Nanobody recognition of an acidic surface on a MafI family immunity protein

The site considered here, on a MafI family immunity protein from Bradyrhizobium, mixes glutamates with exposed aliphatic and aromatic side chains. A binder has to cover the nonpolar patches without stripping water from carboxylates that it cannot then pair with a charge or a hydrogen bond.

The target sequence is: MAIDRAVLWRQLKEGLTHLLDSMAPQLAAEDRKLVMEFIDNREFGLALEWLHSVIAEKNLRPSASEASEIQRLAALMHIELP

The starting binder, a nanobody, is: QVQLVESGGGLVQAGGSLRLSCAASGRTDSIVLTGWFRQAPGKEREFVAAIRSNGGITYYADSVKGRFTISRDNAKNTVYLQMNSLKPEDTAVYYCAAFDYDYSGGTRRLHPYWGQGTQVTVSS

In silico complex, binder last:
């Protein structure tokens, strides 16, 4: 089975960018900027892992749709989020 | 199995410079990102700068961009933070952090290692 890499990367970039934009009101500017830079450098896993760690550390409140999107993106990348 | 030791902190007047060092030892070949974070009293720890192990791409917080430079000496397994044009607002404990990947069971997990921190105090 072959997953089209271009399709996967587009799904990851679009999903992560949308998630980041949606959560931006809760994020410090420096956290948002670092996650954005990871996305721009195709470090999609680091982007999600960093965002998740900020949510936990700073007690942020993602919406139900944001939480669902985090888990969907983690599954696409085979990432465990603690 | 990664140990990080920071050095180079101290007291400096505004406008001055310091260079922080972060020496890594142990199993360092799986580290993907090394960086600096800082925490001032009563504030949350914040990102300062990071450098990729692969390719050397660097990242900076806006508050330090143009003043701080992160670099890596692979032979010494050491990451540096050159801090120029220091301001009182830069006063904080500076922590080195290194991050590696663990691939267990087809999933990956990002694992951080932290140093004990070094105090930087910038007087006006």
């Amino acid at each position: 089975m072959a997953i089209d890499r271009a399709v996967l990367w587009r799904q990851l970039k679009e999903g992560l960018t949308h998630l980041l934009d949606s959560m931006a009101p809760q994020l410090a500017a420096e956290d948002r900027k670092l996650v954005m830079e990871f996305i721009d450098n195709r470090e999609f896993g680091l982007a999600l892992e960093w965002l998740h760690s900020v949510i936990a550390e700073k007690n942020l409140r993602p919406s139900a749709s944001e939480a669902s999107e985090i888990q969907r993106l983690a599954a696409l990348m085979h990432i465990e989020l603690p | 199995q990664v140990q990080l030791v920071e050095s180079g902190g101290g007291l400096v007047q505004a406008g001055g410079s310091l260079r922080l060092s972060c020496a890594a030892s142990g199993r360092t070949d799986s580290i993907v990102l090394t960086g600096w974070f800082r925490q001032a009293p009563g504030k949350e720890r914040e990102f300062v700068a990071a450098i990729r192990s692969n390719g050397g791409i660097t990242y900076y917080a806006d508050s330090v961009k143009g003043r701080f430079t992160i670099s890596r000496d692979n032979a010494k397994n050491t990451v540096y933070l050159q801090m120029n044009s220091l301001k009182p607002e830069d006063t904080a404990v500076y922590y080195c952090a290194a991050f590696d990947y663990d691939y267990s069971g087809g999933t990956r997990r990002l694992h951080p290692y932290w140093g004990q921190g070094t105090q930087v105090t910038v007087s006006s």

Residues are numbered sequentially along each chain, not by an antibody convention. All structures and binding effects described here are computed, and none is measured.

In the starting complex, the binder's CDR3 lies against target L46, E49, W50 and the loop from H78 to E80. CDR2 meets target L34, E37, F38 and E43, while framework residues reach E30, K33, L34, W50, E57 and K58. Each design is made from, and compared with, the best one so far, called the reference. Changed positions always belong to the binder.

Design 1. The changes are N to G at position 54 and G to S at position 55, in CDR2, and P to D at position 112, in CDR3. None of the original residues steadily touches the target. Following these changes, the binder is predicted to bind much more strongly, and it becomes the reference. The new residues make no steady contact either, but binder I57 now packs on target N41, while binder A61 and D62 lose their contacts with target E30. Exchanging glycines and a proline alters backbone freedom, so the loops may settle differently, though no single change can be credited.

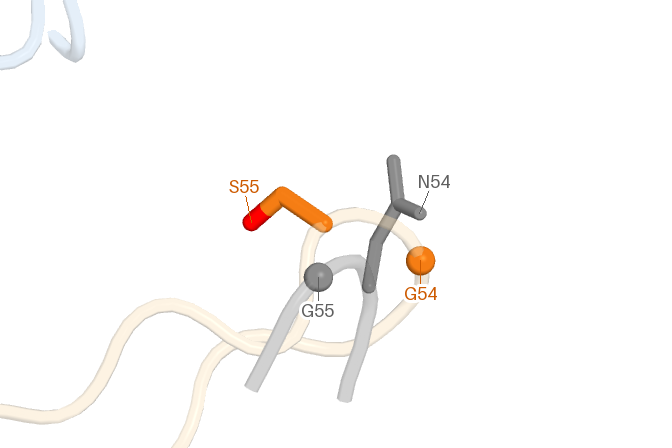
N to G at position 54 and G to S at position 55, with old side chains gray and new ones orange; target residues, blue in these close-ups, are too distant to be drawn. Dashes in these pictures mark polar contacts in a single prediction; the text counts only contacts that most of the models share.

Design 2. The change is L to F at position 110, in CDR3, where the leucine packs on target L46 and E49. Here predicted binding suffers greatly, and the reference stands. The phenylalanine touches the same residues, but the surrounding contacts shift. Binder Y101 trades its hydrogen bond to target E49 for one to the L46 backbone, and binder I57 and T107 leave target N41 and H78. New contacts from binder F47 to target W50 and binder R109 to target E80 do not compensate. The ring is probably too bulky for the space that leucine fills.

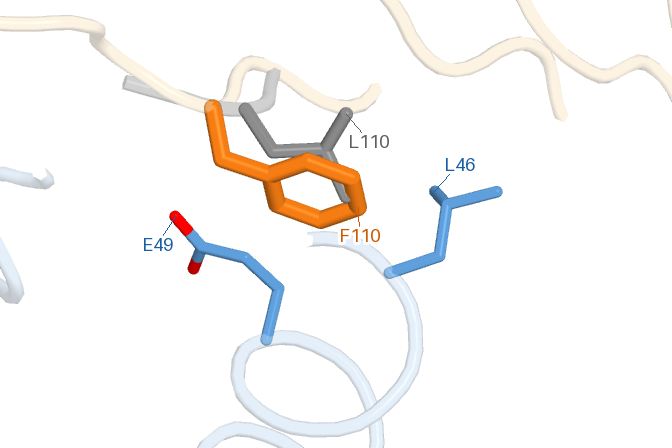
L to F at position 110, beside target L46 and E49.

Design 3. This design combines Y to M at position 59, R to K at position 109 and L to Y at position 110. In the reference, Y59 in CDR2 rests on target L34, E37 and F38, R109 on E80, and L110 on L46 and E49. These changes are flagged for a possible large loss of predicted affinity and are dropped. The binder can no longer be placed reliably, so its new contacts are unknown. A ring at 110 may crowd the interface as in design 2, but the other changes could also contribute.

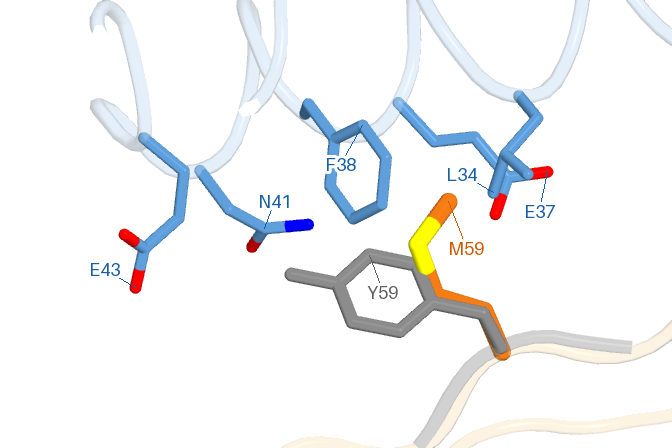
Y to M at position 59, superposed on the reference pose near target L34, E37, F38, N41 and E43.

Design 4. The changes, all in CDR3, are Y to W at position 101, R to T at position 108 and L to Y at position 110. Y101 hydrogen-bonds to target E49, and L110 packs on L46 and E49. R108 forms a salt bridge with target E49, packs on I79 and pairs its backbone with those of H78 and E80. Per the model, the changes probably impair recognition severely, and the reference is kept. No dependable binding mode emerges. Several partners of E49 are altered together, which may leave that carboxylate poorly satisfied.

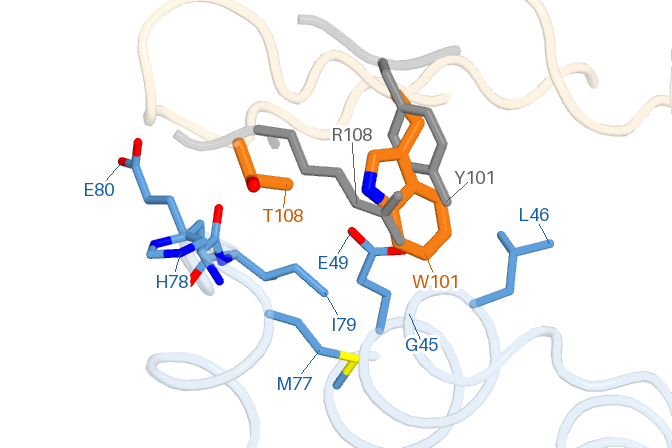
R to T at position 108 and Y to W at position 101, superposed on the reference pose near target G45, L46, E49 and M77 to E80.

Design 5. The sole change is R to W at position 108, the residue that links target E49 to the H78 to E80 loop. If it is introduced, binding is expected to weaken sharply, so the arginine stays. The model finds no convincing placement for the complex. Tryptophan could in principle keep the backbone hydrogen bonds, which suggests that the side chain itself matters: arginine offers a slender stem for I79 and a positive tip for E49, whereas an indole is broad and neutral.

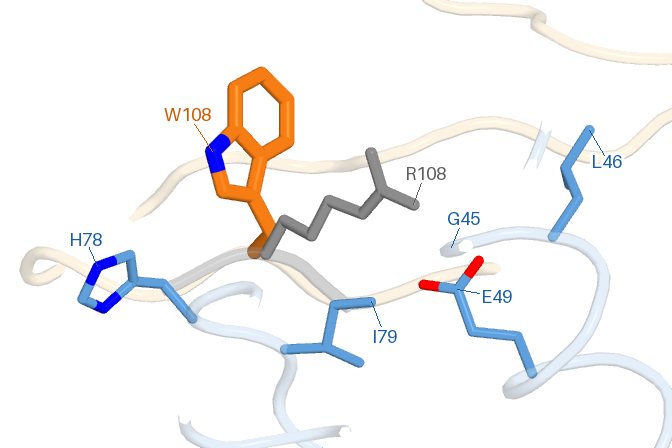
R to W at position 108, superposed on the reference pose near target G45, L46, E49, H78 and I79.

Design 6. The change is D to Y at position 102, a CDR3 residue with no steady target contact. With this change, the binder is predicted to bind more strongly, and it becomes the reference. The tyrosine also stays clear of the target, but binder R109 gains a salt bridge with target E80. Removing a negative charge may ease the approach to an acidic surface, or the tyrosine may steady the loop.

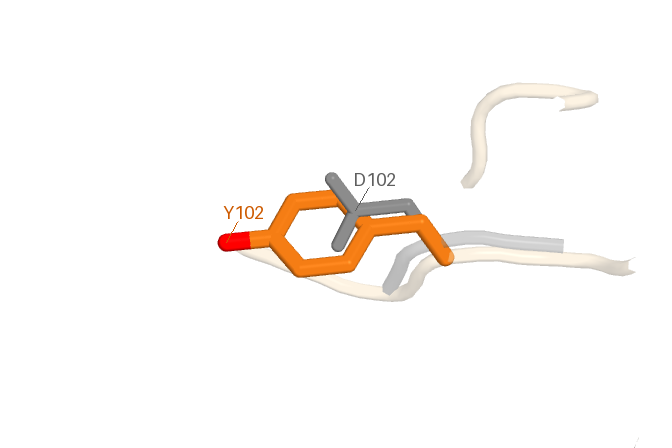
D to Y at position 102, with no target residue near enough to be drawn.

Design 7. The changes are Y to F at position 59, R to N at position 108 and L to D at position 110. In this reference, Y59 hydrogen-bonds to target N41 besides packing on L34, E37 and F38, while R108 and L110 both engage target E49. For this combination, predicted binding suffers heavily, and nothing is carried forward. The docking arrangement is uncertain. Losing a cation and adding an anion beside E49 is plausibly repulsive, and the cost of removing the Y59 hydroxyl cannot be separated from that.

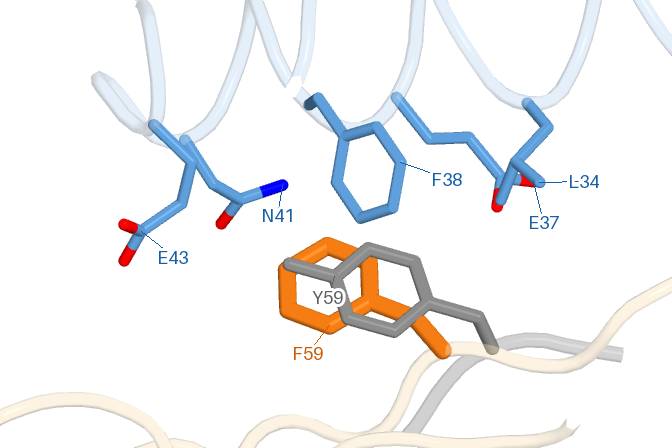
Y to F at position 59, near target L34, E37, F38, N41 and E43.

Design 8. This design carries I to L at position 57, T to L at position 107 and R to I at position 108. I57 packs on target N41 and T107 on H78, while R108 joins E49 to the H78 to E80 loop. The prediction flags a possible large affinity loss, and the reference is unchanged. No trustworthy complex is obtained. Isoleucine is nonpolar enough for target I79 but cannot pair with E49, so the missing charge is again a candidate, although the leucines are not tested separately.

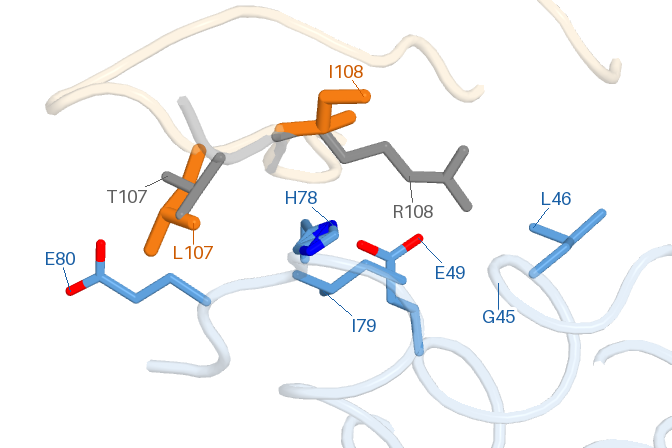
R to I at position 108 and T to L at position 107, near target G45, L46, E49, H78, I79 and E80.

Design 9. The changes are V to T at position 32, in CDR1, Y to F at position 101 and R to D at position 109. V32 grazes target L46, Y101 hydrogen-bonds to E49, and R109 pairs with E80 and rests on P82. According to the model, recognition is probably much impaired, and the changes are discarded. The binder's position is left unresolved. Phenylalanine lacks the hydroxyl that serves E49, and aspartate would face E80 with like charge; either could account for the loss.

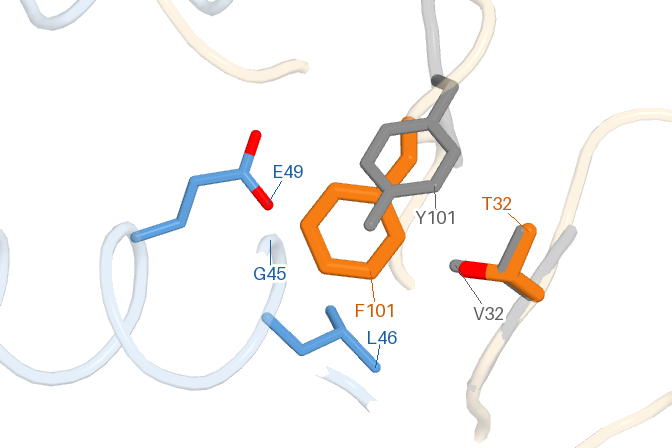
Y to F at position 101 and V to T at position 32, superposed on the reference pose near target G45, L46 and E49.

Design 10. The changes are G to D at position 106, R to F at position 108 and L to D at position 110. G106 only brushes target H78, R108 spans E49 and the H78 to E80 loop, and L110 covers L46 and E49. If these changes are made, binding is predicted to weaken greatly, so the reference stays. No credible pose is found. CDR3 loses a positive charge and gains two negative ones, which probably suits the neighborhood of target E49 and E80 badly.

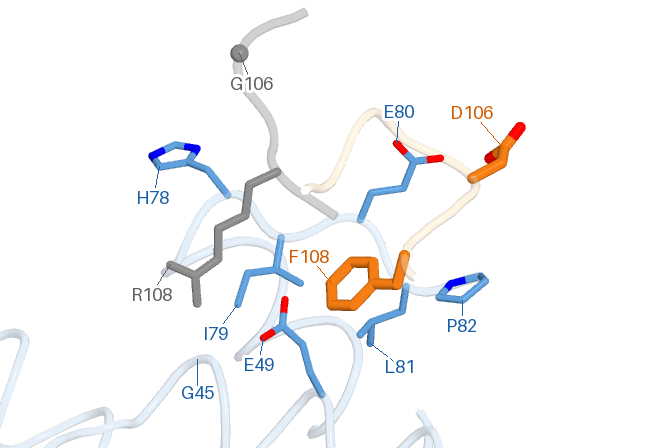
R to F at position 108 and G to D at position 106, superposed on the reference pose near target G45, E49 and H78 to P82.

Design 11. The single change is H to F at position 111, in CDR3, where the histidine has no steady contact with the target. Following this change, the binder is predicted to bind far more weakly, and the design is set aside. The model cannot settle on a bound arrangement. The contacts do not explain this result, though an effect on the shape of CDR3 is conceivable.

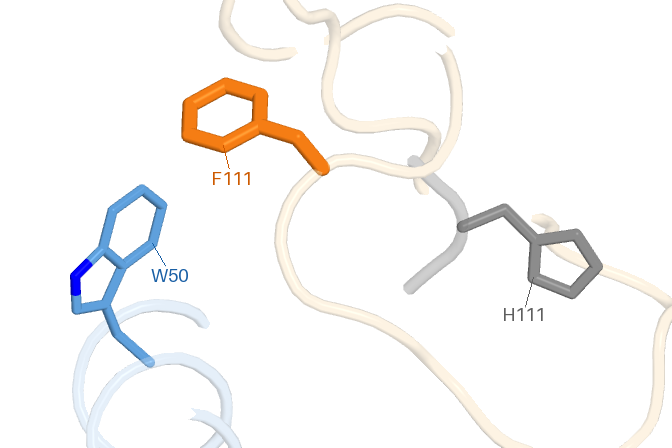
H to F at position 111, superposed on the reference pose near target W50.

Design 12. The changes are D to S at position 29, in CDR1, with D to S at position 100 and H to F at position 111, in CDR3. None of these residues steadily touches the target. In this case predicted binding improves, and the design becomes the reference with all three changes. The new residues likewise make no steady contact, while binder R109 adds packing against target E80. Removing two carboxylates may lessen long-range repulsion from the acidic site. Since F111 alone is unfavorable in design 11, its effect appears to depend on one or both serine changes.

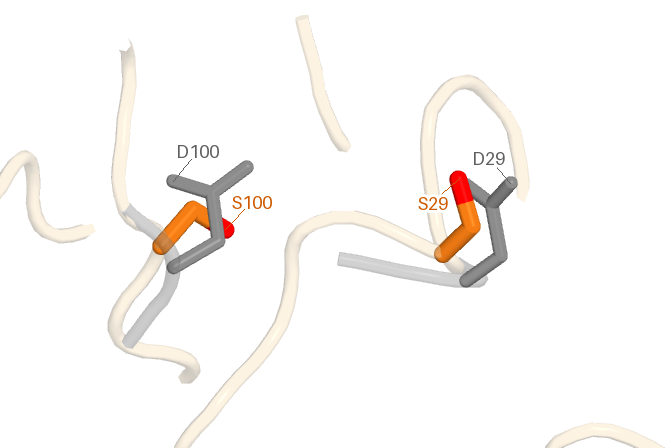
D to S at positions 29 and 100, with no target residue near enough to be drawn.

Design 13. The change is Y to L at position 59, where the tyrosine lies across target L34, E37 and F38. This change is flagged for a possible steep fall in predicted affinity and is not retained. The complex has no well-defined pose. Because the change stands alone, it shows that nonpolar character is not sufficient here in the model. Leucine probably lacks the reach and flat face of tyrosine, and it has no hydroxyl.

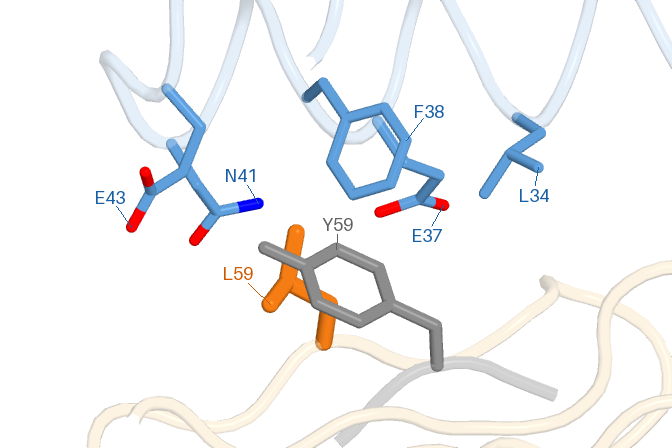
Y to L at position 59, near target L34, E37, F38, N41 and E43.

Design 14. The changes are L to F at position 33, in CDR1, Y to W at position 59 and Y to L at position 101. L33 packs on target F38 and W50, Y59 on L34, E37 and F38, and Y101 both packs on and hydrogen-bonds to E49. Per the model, recognition is probably impaired to a large degree, and the reference holds. No reliable geometry is available to inspect. Two enlarged side chains may collide around target F38, and leucine cannot donate a hydrogen bond to E49.

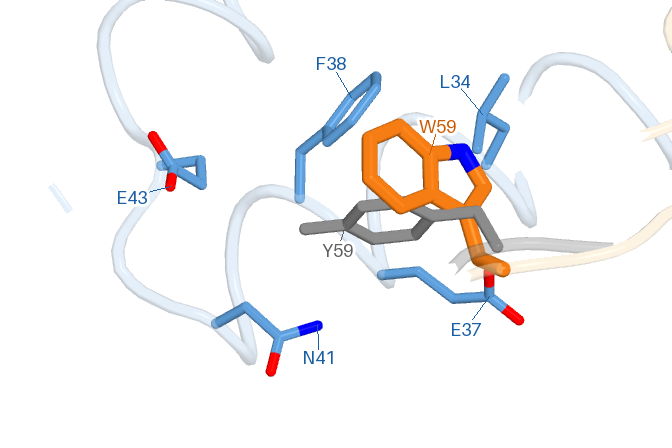
Y to W at position 59, superposed on the reference pose near target L34, E37, F38, N41 and E43.

Design 15. The change is R to H at position 52, in CDR2, where the arginine packs on target E43 and forms a salt bridge with it. If histidine is introduced, binding is expected to stay about the same, and the reference keeps its arginine. The histidine still packs on E43 and replaces the salt bridge with a hydrogen bond. This loop glutamate seems to be served adequately by a polar donor, without a full positive charge.

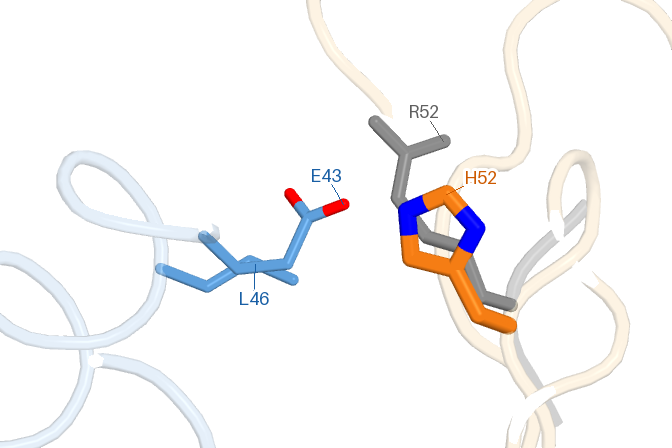
R to H at position 52, beside target E43 and L46.

Design 16. The changes are I to H at position 57, Y to V at position 59 and G to N at position 106. I57 packs on target N41, Y59 covers L34, E37 and F38, and G106 lightly touches H78. Following these changes, the binder is predicted to bind much more weakly, and they are not adopted. V59 retains target L34 and E37 but not F38, and H57 has no steady contact. Binder N106 hydrogen-bonds to target H78, and framework E44 and R45 engage target K58 and E57. These gains apparently fail to offset the loss of CDR2 packing on F38 and N41.

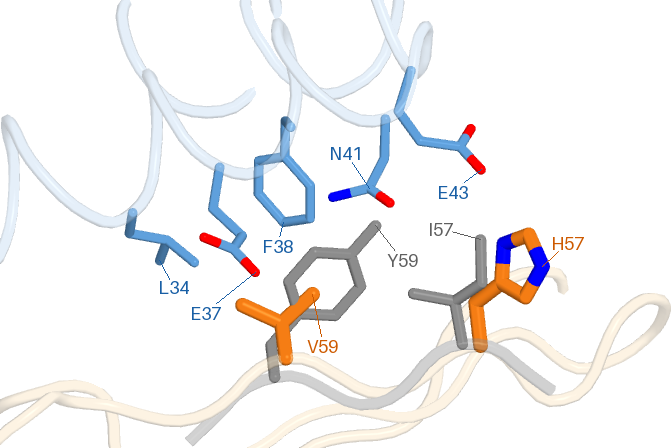
Y to V at position 59 and I to H at position 57, near target L34, E37, F38, N41 and E43.

The best binder overall is design 12, which has a confidently modelled interface and is predicted to bind far better than the starting nanobody. Its sequence is: QVQLVESGGGLVQAGGSLRLSCAASGRTSSIVLTGWFRQAPGKEREFVAAIRSGSGITYYADSVKGRFTISRDNAKNTVYLQMNSLKPEDTAVYYCAAFSYYYSGGTRRLFDYWGQGTQVTVSS

It retains the changes from designs 1, 6 and 12, giving S29, G54, S55, S100, Y102, F111 and D112. None of these steadily touches the target, so their combined benefit is presumably indirect.

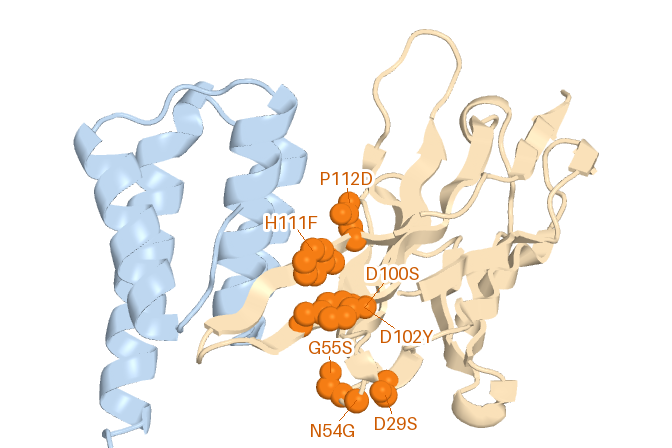
The final complex, with the target pale blue, the binder pale orange and the side chains that differ from the start as orange spheres.

The predictions favor a binder that keeps R108 for target E49 and the H78 to E80 loop, leucine rather than a larger ring at 110, and tyrosine at 59 across target L34, E37 and F38. Each of these preferences is supported by a single change. They also favor a hydroxyl donor at 101 for E49, a positive side chain at 109 for E80, and the packing of I57 on N41 and T107 on H78, although these positions are varied only in combination. Binder L33, F37, F47 and F99 provide nonpolar cover for target L34, F38 and W50, and binder D62 and K65 pair with target K33 and E37. At position 52, either arginine or histidine suits target E43.

The predictions disfavor carboxylates facing target E49 or E80, added bulk at 110, and the loss of R108 or Y59. They leave most room for improvement outside the direct contacts, in loop residues that may set backbone shape or carry surplus negative charge. Even there the effects depend on context, as position 111 shows, and D112 belongs to a favorable combination despite adding an acid.